Designing an antibody against the S1 motif domain of exoribonuclease 2

Target, from Baumannia cicadellinicola subsp. Homalodisca coagulata: HIRYSAEIIDIYRNGMRIRLLDNGAIAFIPALLIHNIRDELICNQDIGIVQIQGKERYRQGDTIEVYIKEVHIDNRSIIAKIV

Starting antibody Fv: VH: EVQLVESGGGLVQPGGSLRLSCAASGFTLWPFGMNWVRQAPGKGLEWVGEIQPKFLDGTTHYAESVKGRFTISRDDSKNSLYLQMNSLKTEDTAVYYCARGWQVVVIPGGEEVPENPWGQGTTVTVSS VL: DIVMTQTPLSLSVTPGQPASISCKSSQSLKQYNGFNYFNWVLQKPGQSPQRLIYEISNRASGVPDRFSGSGSGTDFTLKISRVEAEDVGVYYCMQDRKGYTFGQGTKLEIK

Backbone model:
Amino acid sequence: HIRYSAEIIDIYRNGMRIRLLDNGAIAFIPALLIHNIRDELICNQDIGIVQIQGKERYRQGDTIEVYIKEVHIDNRSIIAKIV
Amino acid sequence: EVQLVESGGGLVQPGGSLRLSCAASGFTLWPFGMNWVRQAPGKGLEWVGEIQPKFLDGTTHYAESVKGRFTISRDDSKNSLYLQMNSLKTEDTAVYYCARGWQVVVIPGGEEVPENPWGQGTTVTVSS
Amino acid sequence: DIVMTQTPLSLSVTPGQPASISCKSSQSLKQYNGFNYFNWVLQKPGQSPQRLIYEISNRASGVPDRFSGSGSGTDFTLKISRVEAEDVGVYYCMQDRKGYTFGQGTKLEIK
């Protein structure tokens, strides 16, 4: 529903950590919500990029549009998905 | 301490139904994929199926031997995993284990737990 | 489907001697998305299975350093530098890339 602008702040092998620009909240985008075929997705933590089928698609520092998929208050965790 | 405890096993006739439960403690279930594995008497380990976290739509996959008869579900609010077994056959006789899969997300204060715990198992016997 | 082929299926070892178990997968399990989808699992007599080695070469918590794992993308080895009586049980290799697939198991016994 509601779209947020977010900055990609970290790349992990299992996804991306982002910061929502409006309020500074930290959220996580799981790799399998970026691309559902594991063999085609590489989250390269060392250089801070995400490749799909060998081509760079996202980079640490990029601004992206996301929506909130789940909020887990007890763990202070927000799961987001790219629009 | 991370623990998985299975329950609900028992004796059932062929064609019957049984529901197994797996209670998780010492960790929260919602970031993990979860698996059921079984072991027939005197045999090796056999994967039964998996369920992904709800944020991945709770997608399930099953071994061919159980597809259409078994259903895996989860209730993250109760920190529990379930296996509904229908149309049971004698070859379904086994000890059933739940197992924690990959941690799909990094959570604040969370660790990458390298250990995938196994439960102690619950015995299902399908016999006339 | 990913097939896991384990050898030997049975191993009888004098205490203090080394042991080696091999496993081959029909598909590569290494470096997909930075993950290594290969594990060793030990089931001691009368016990549930427990993870011994994860991601090819990492020992699970509490596993003695006499256990070591190594491997390529399709060929994997578990080594025990000096077998002890507590090491008896069945060792399974396991892939966790697509569901779980187990090798046939290697039963380790003491001579």

Binder residues are marked HC (heavy chain) or LC (light chain), and unmarked residues are the target's. Numbering is sequential along each chain. All structures and outcomes are computational predictions, not experimental measurements.

The site combines nonpolar residues (F28, P30, L32, L33, I79) with charged ones (R13, R38, D39, K69, E70). HC loops cover the nonpolar surface, and both chains meet the loop residue R13. The starting design is the first running best.

1. Problem: Are F to V at HC position 55, L to I at HC 56 and R to Y at LC 97 likely to harm binding? Solution: No, they are likely neutral together. HC V55 keeps I79 but loses P30, while HC I56 still covers L32 and L33. LC Y97 trades the D39 salt bridge for hydrogen bonds to D39 and R38, perhaps compensating. The mutations are not kept.

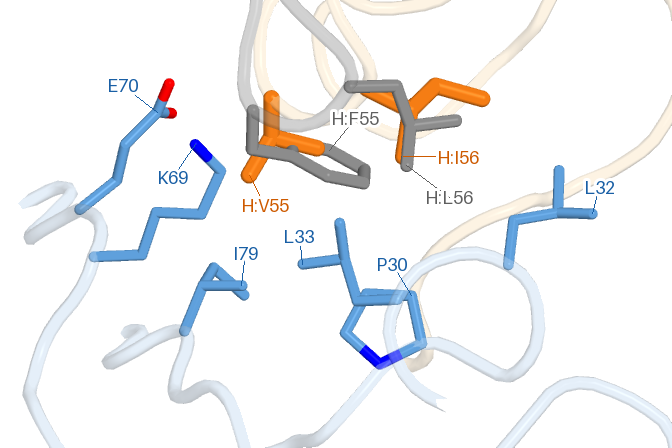
HC F55 to V and L56 to I near P30, L32, L33 and I79, with old side chains gray, new ones orange and target residues blue. The close-ups each come from a single predicted structure, whose polar contacts are dashed; the text goes by what most predictions agree on, which may be fewer bonds.

2. Problem: Is the candidate with V to I at HC position 106 and Y to R at LC 32 an improvement or a regression? Solution: Neither; predicted binding is on par. The longer HC I106 reaches Y12 and N14 as well as F28, while LC R32 only grazes I42. The running best stays.

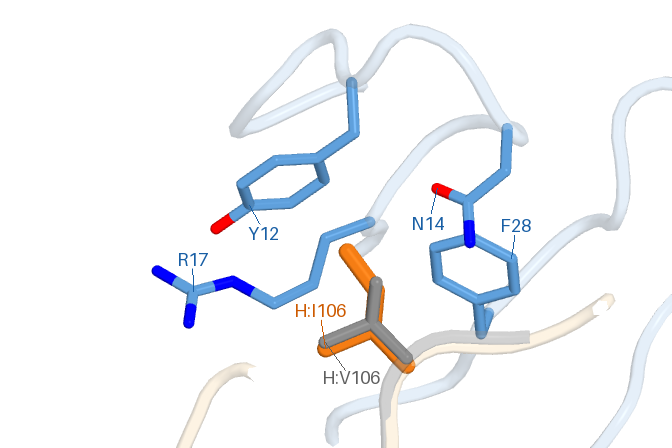
HC V106 to I beside Y12, N14 and F28.

3. Problem: With N to P at LC position 33 and Y to R at LC 37, does the candidate bind less or more avidly? Solution: Less avidly, by prediction. Both original CDR-L1 residues make only glancing contacts, but nearby LC F35 now loses N14, suggesting a disturbed loop.

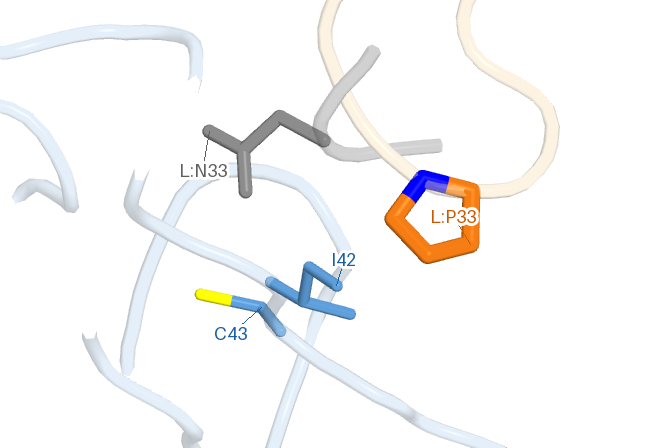
LC N33 to P near I42 and C43, with the old binder overlaid on the new pose.

4. Problem: Should I expect L to T at HC position 56 and E to M at LC 55 to boost binding? Solution: No, expect a steep decline. The smaller HC T56 loses L33. Uncharged LC M55 cannot keep the R13 salt bridge, and the backbone hydrogen bond from LC G34 to R13 also disappears.

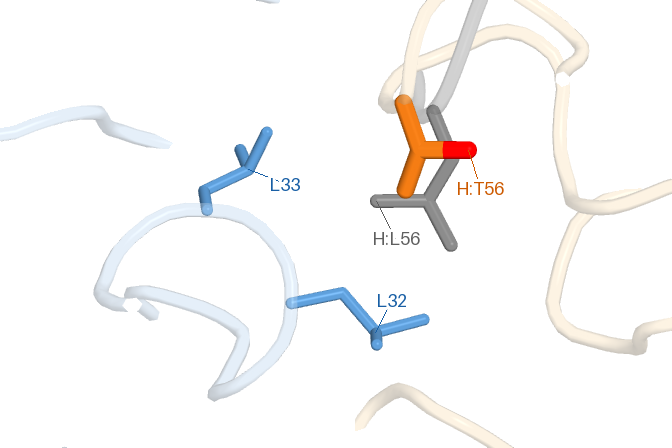
HC L56 to T beside L32 and L33.

5. Problem: Are W to M at HC position 30, D to Y at HC 57 and N to D at LC 33 likely to harm binding? Solution: Yes, likely very harmful. No reliable pose emerges. Removing the HC W30 ring from H72, N75, S77 and I79 may contribute, as may removing the acid paired with K69.

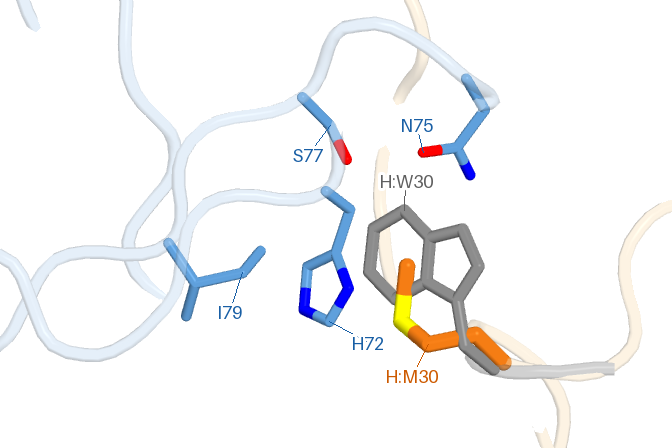
HC W30 to M, with H72, N75, S77 and I79.

6. Problem: Do E to Q at HC position 112, N to V at LC 33 and E to Q at LC 55 bring an improvement or a regression? Solution: A large predicted regression, with the binder's placement uncertain. Both acids that pair with R13 become similarly sized amides, which suggests that their charge matters.

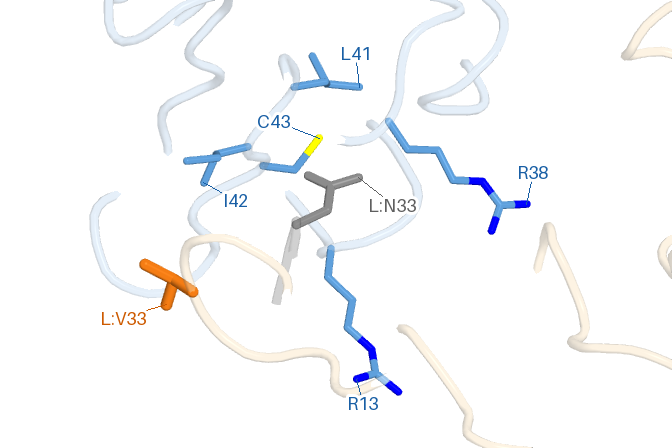
LC N33 to V, overlaid on the earlier pose near R13, R38 and I42.

7. Problem: With W to T at HC position 30 and P to H at HC 108, is binding less or more avid? Solution: Less avid, as modelled. Small HC T30 retains only H72 from the tryptophan's broad footprint, and HC H108 gives up the proline's contact with S77.

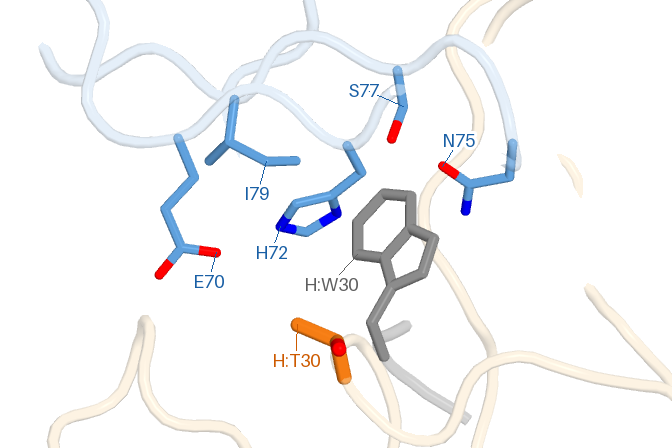
HC W30 to T near H72, N75, S77 and I79.

8. Problem: Should I expect a binding boost from F to W at HC position 55, P to D at HC 108 and Y to P at LC 32? Solution: No, expect a decline. Bulkier HC W55 gains L33 but loses I79 and the backbone hydrogen bond to E70. HC D108 loses S77 and HC V106 leaves F28, although LC P32 gains I42.

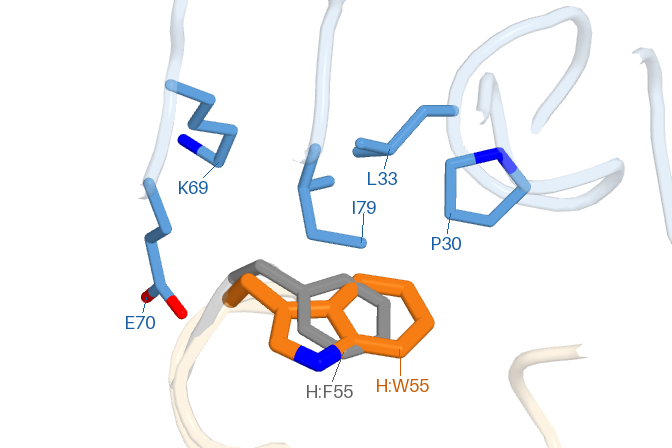
HC F55 to W among P30, L33, E70 and I79.

9. Problem: Are T to S at HC position 28, F to N at HC 55 and I to G at HC 107 likely to harm binding? Solution: Yes, likely very harmful. Without a dependable pose, explanations are tentative: polar asparagine may suit P30 and I79 poorly, and glycine may loosen CDR-H3.

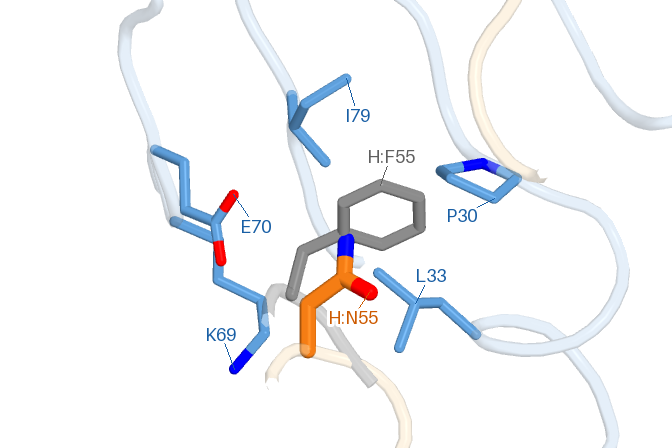
HC F55 to N, with P30, E70 and I79.

10. Problem: Are W to H at HC position 30 and K to H at HC 54 an improvement or a regression? Solution: A regression in predicted binding. HC 54 stays marginal. HC H30 preserves the H72 contact and N75 hydrogen bond but loses S77 and I79, so the larger ring's reach appears valuable.

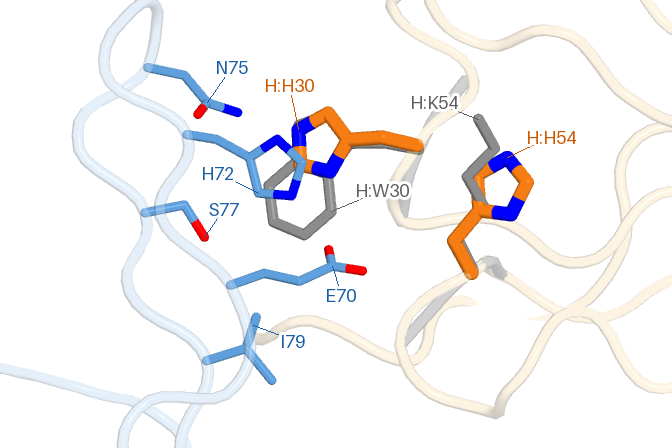
HC W30 to H and K54 to H near E70, H72 and N75.

11. Problem: With F to L at LC position 35 and Y to K at LC 37, does the candidate bind less or more avidly? Solution: Less avidly, by prediction. The aromatic contact with R13 and N14 vanishes, and neither new residue holds the target. The pose shifts, taking HC V105 off F28 and I79.

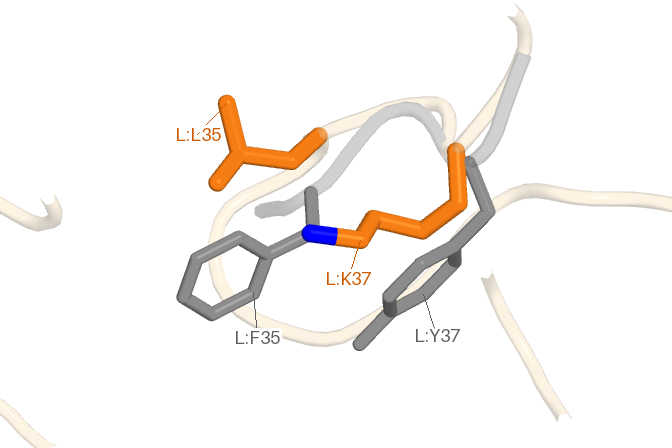
LC F35 to L and Y37 to K, with the old binder overlaid on the new pose.

12. Problem: Should I expect F to W at HC position 55 and R to H at LC 97 to boost binding? Solution: No, expect a decline. HC W55 again sacrifices I79 and the E70 hydrogen bond. LC H97 exchanges the D39 salt bridge for a backbone hydrogen bond to R38. Either mutation could be responsible.

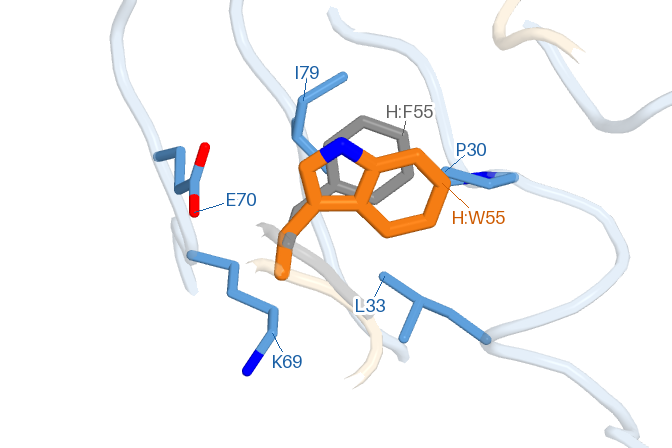
HC F55 to W beside P30, L33, E70 and I79.

13. Problem: Are K to R at HC position 54, I to S at HC 107 and E to D at LC 55 likely to harm binding? Solution: Yes, likely harmful. The two HC positions contribute little contact before or after. LC D55 keeps its charge yet loses R13, probably because aspartate is shorter. Hydrogen bonds from LC G34 to R13 and HC W30 to N75 also go.

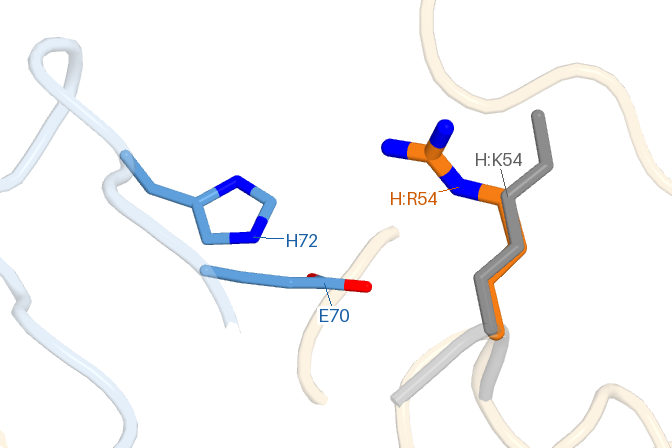
HC K54 to R near E70 and H72.

14. Problem: Do D to Q at HC position 57, Q to R at HC 103 and F to L at LC 35 bring an improvement or a regression? Solution: A large predicted regression. Neutral HC Q57 loses the K69 salt bridge, and HC R103 finds no stable partner. LC L35 merely brushes R13, which also loses its salt bridge with LC E55.

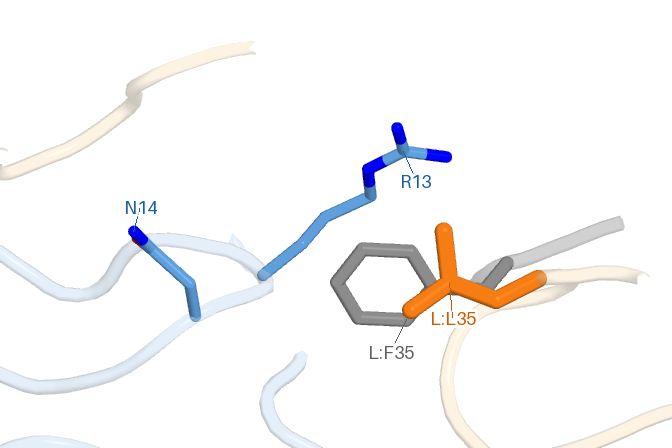
LC F35 to L beside R13 and N14.

15. Problem: With V to F at HC position 104, V to I at HC 106 and Y to R at LC 32, is binding less or more avid? Solution: Far more avid, as modelled, and this becomes the running best. Candidate 2 carries the other two mutations without benefit, so HC F104 makes the difference in this combination. Valine only skims N14, F28 and P30, whereas the larger ring rests against L32, plausibly burying more nonpolar surface.

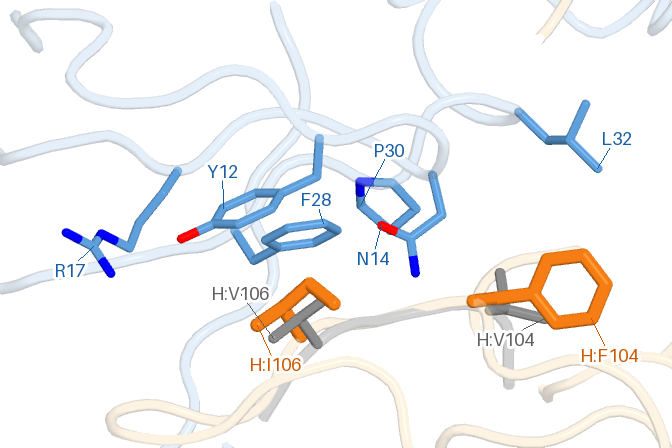
HC V104 to F and V106 to I near Y12, N14, F28 and L32.

16. Problem: Should I expect W to E at HC position 102 and I to L at HC 107 to boost binding? Solution: Yes, a boost is likely, and both join the running best. HC E102 replaces a faint R13 contact with a salt bridge to R38, while HC L107 eases away from N75. The new charge pair is a plausible cause, though neither mutation is tested alone.

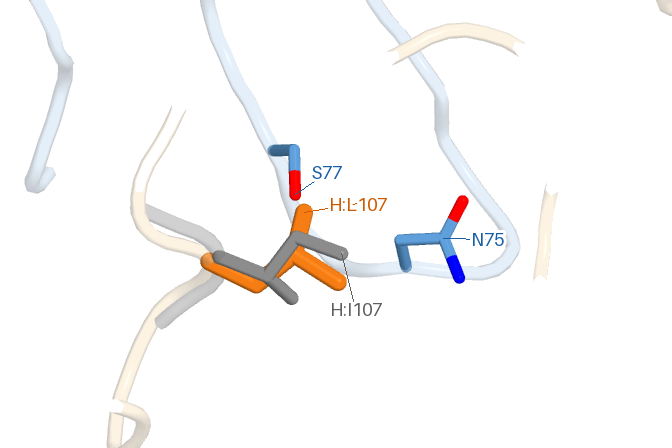
HC I107 to L beside N75 and S77.

17. Problem: Are I to V at HC position 106, L to H at HC 107 and E to W at LC 55 likely to harm binding? Solution: Yes, likely harmful. HC V106 loses N14, and LC W55 lies against R13 without balancing its charge. New hydrogen bonds from HC H107 to R17 and S77 apparently fail to compensate.

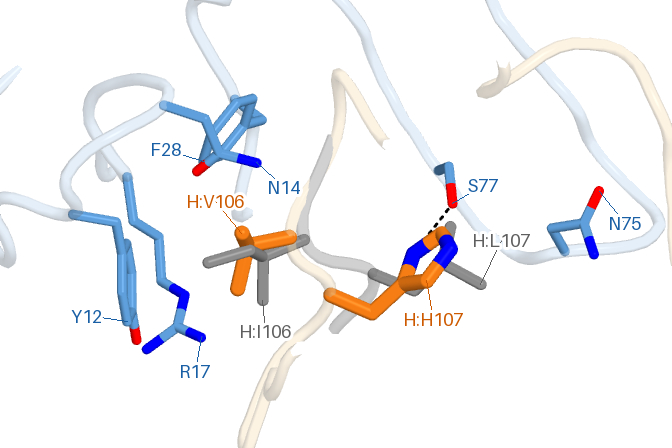
HC I106 to V and L107 to H near N14, R17, F28 and S77.

18. Problem: Are W to T at HC position 30, F to I at HC 104 and V to L at HC 105 an improvement or a regression? Solution: A large regression in predicted binding. HC T30 again keeps only H72. HC I104 and HC L105 retain their predecessors' partners, so contacts alone do not explain why the decline exceeds that of candidate 7.

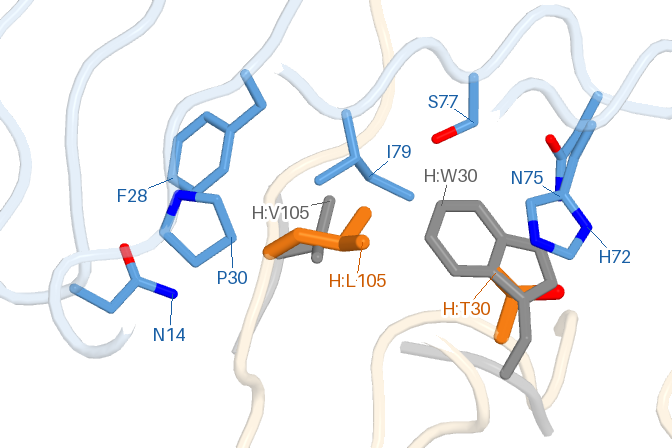
HC W30 to T and V105 to L near F28, H72, N75 and I79.

The overall best is candidate 16, predicted to bind far better than the start. It carries HC E102, HC F104, HC I106, HC L107 and LC R32.

Final design: VH: EVQLVESGGGLVQPGGSLRLSCAASGFTLWPFGMNWVRQAPGKGLEWVGEIQPKFLDGTTHYAESVKGRFTISRDDSKNSLYLQMNSLKTEDTAVYYCARGEQFVILPGGEEVPENPWGQGTTVTVSS VL: DIVMTQTPLSLSVTPGQPASISCKSSQSLKQRNGFNYFNWVLQKPGQSPQRLIYEISNRASGVPDRFSGSGSGTDFTLKISRVEAEDVGVYYCMQDRKGYTFGQGTKLEIK

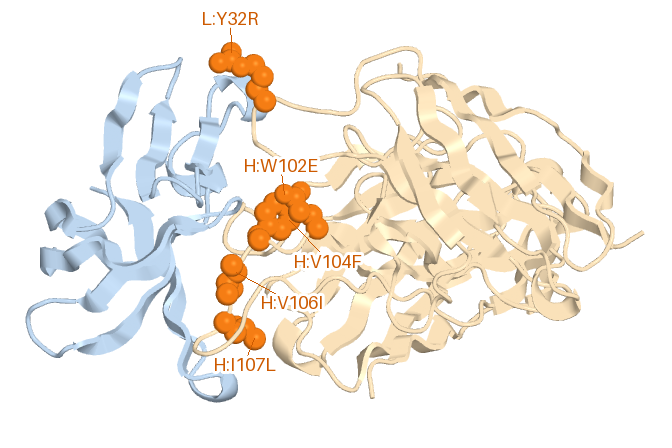
The final complex, with the target pale blue, the binder pale orange and mutated side chains as orange spheres.

The predictions favor broad nonpolar coverage of this target: tryptophan at HC 30 across H72, N75, S77 and I79, phenylalanine at HC 55 against P30 and I79, and phenylalanine at HC 104 against L32. Aliphatic residues at HC 56, 105 and 106 fill out that surface. Around it, they favor glutamates at LC 55 and HC 112 for R13, supported by an aromatic LC 35, plus acids at HC 102 for R38 and HC 57 for K69.

Judged from combined mutations, the changes to avoid are a smaller HC 30, tryptophan or asparagine at HC 55, loss of the LC 35 ring, and shortening or neutralizing the acids that meet R13.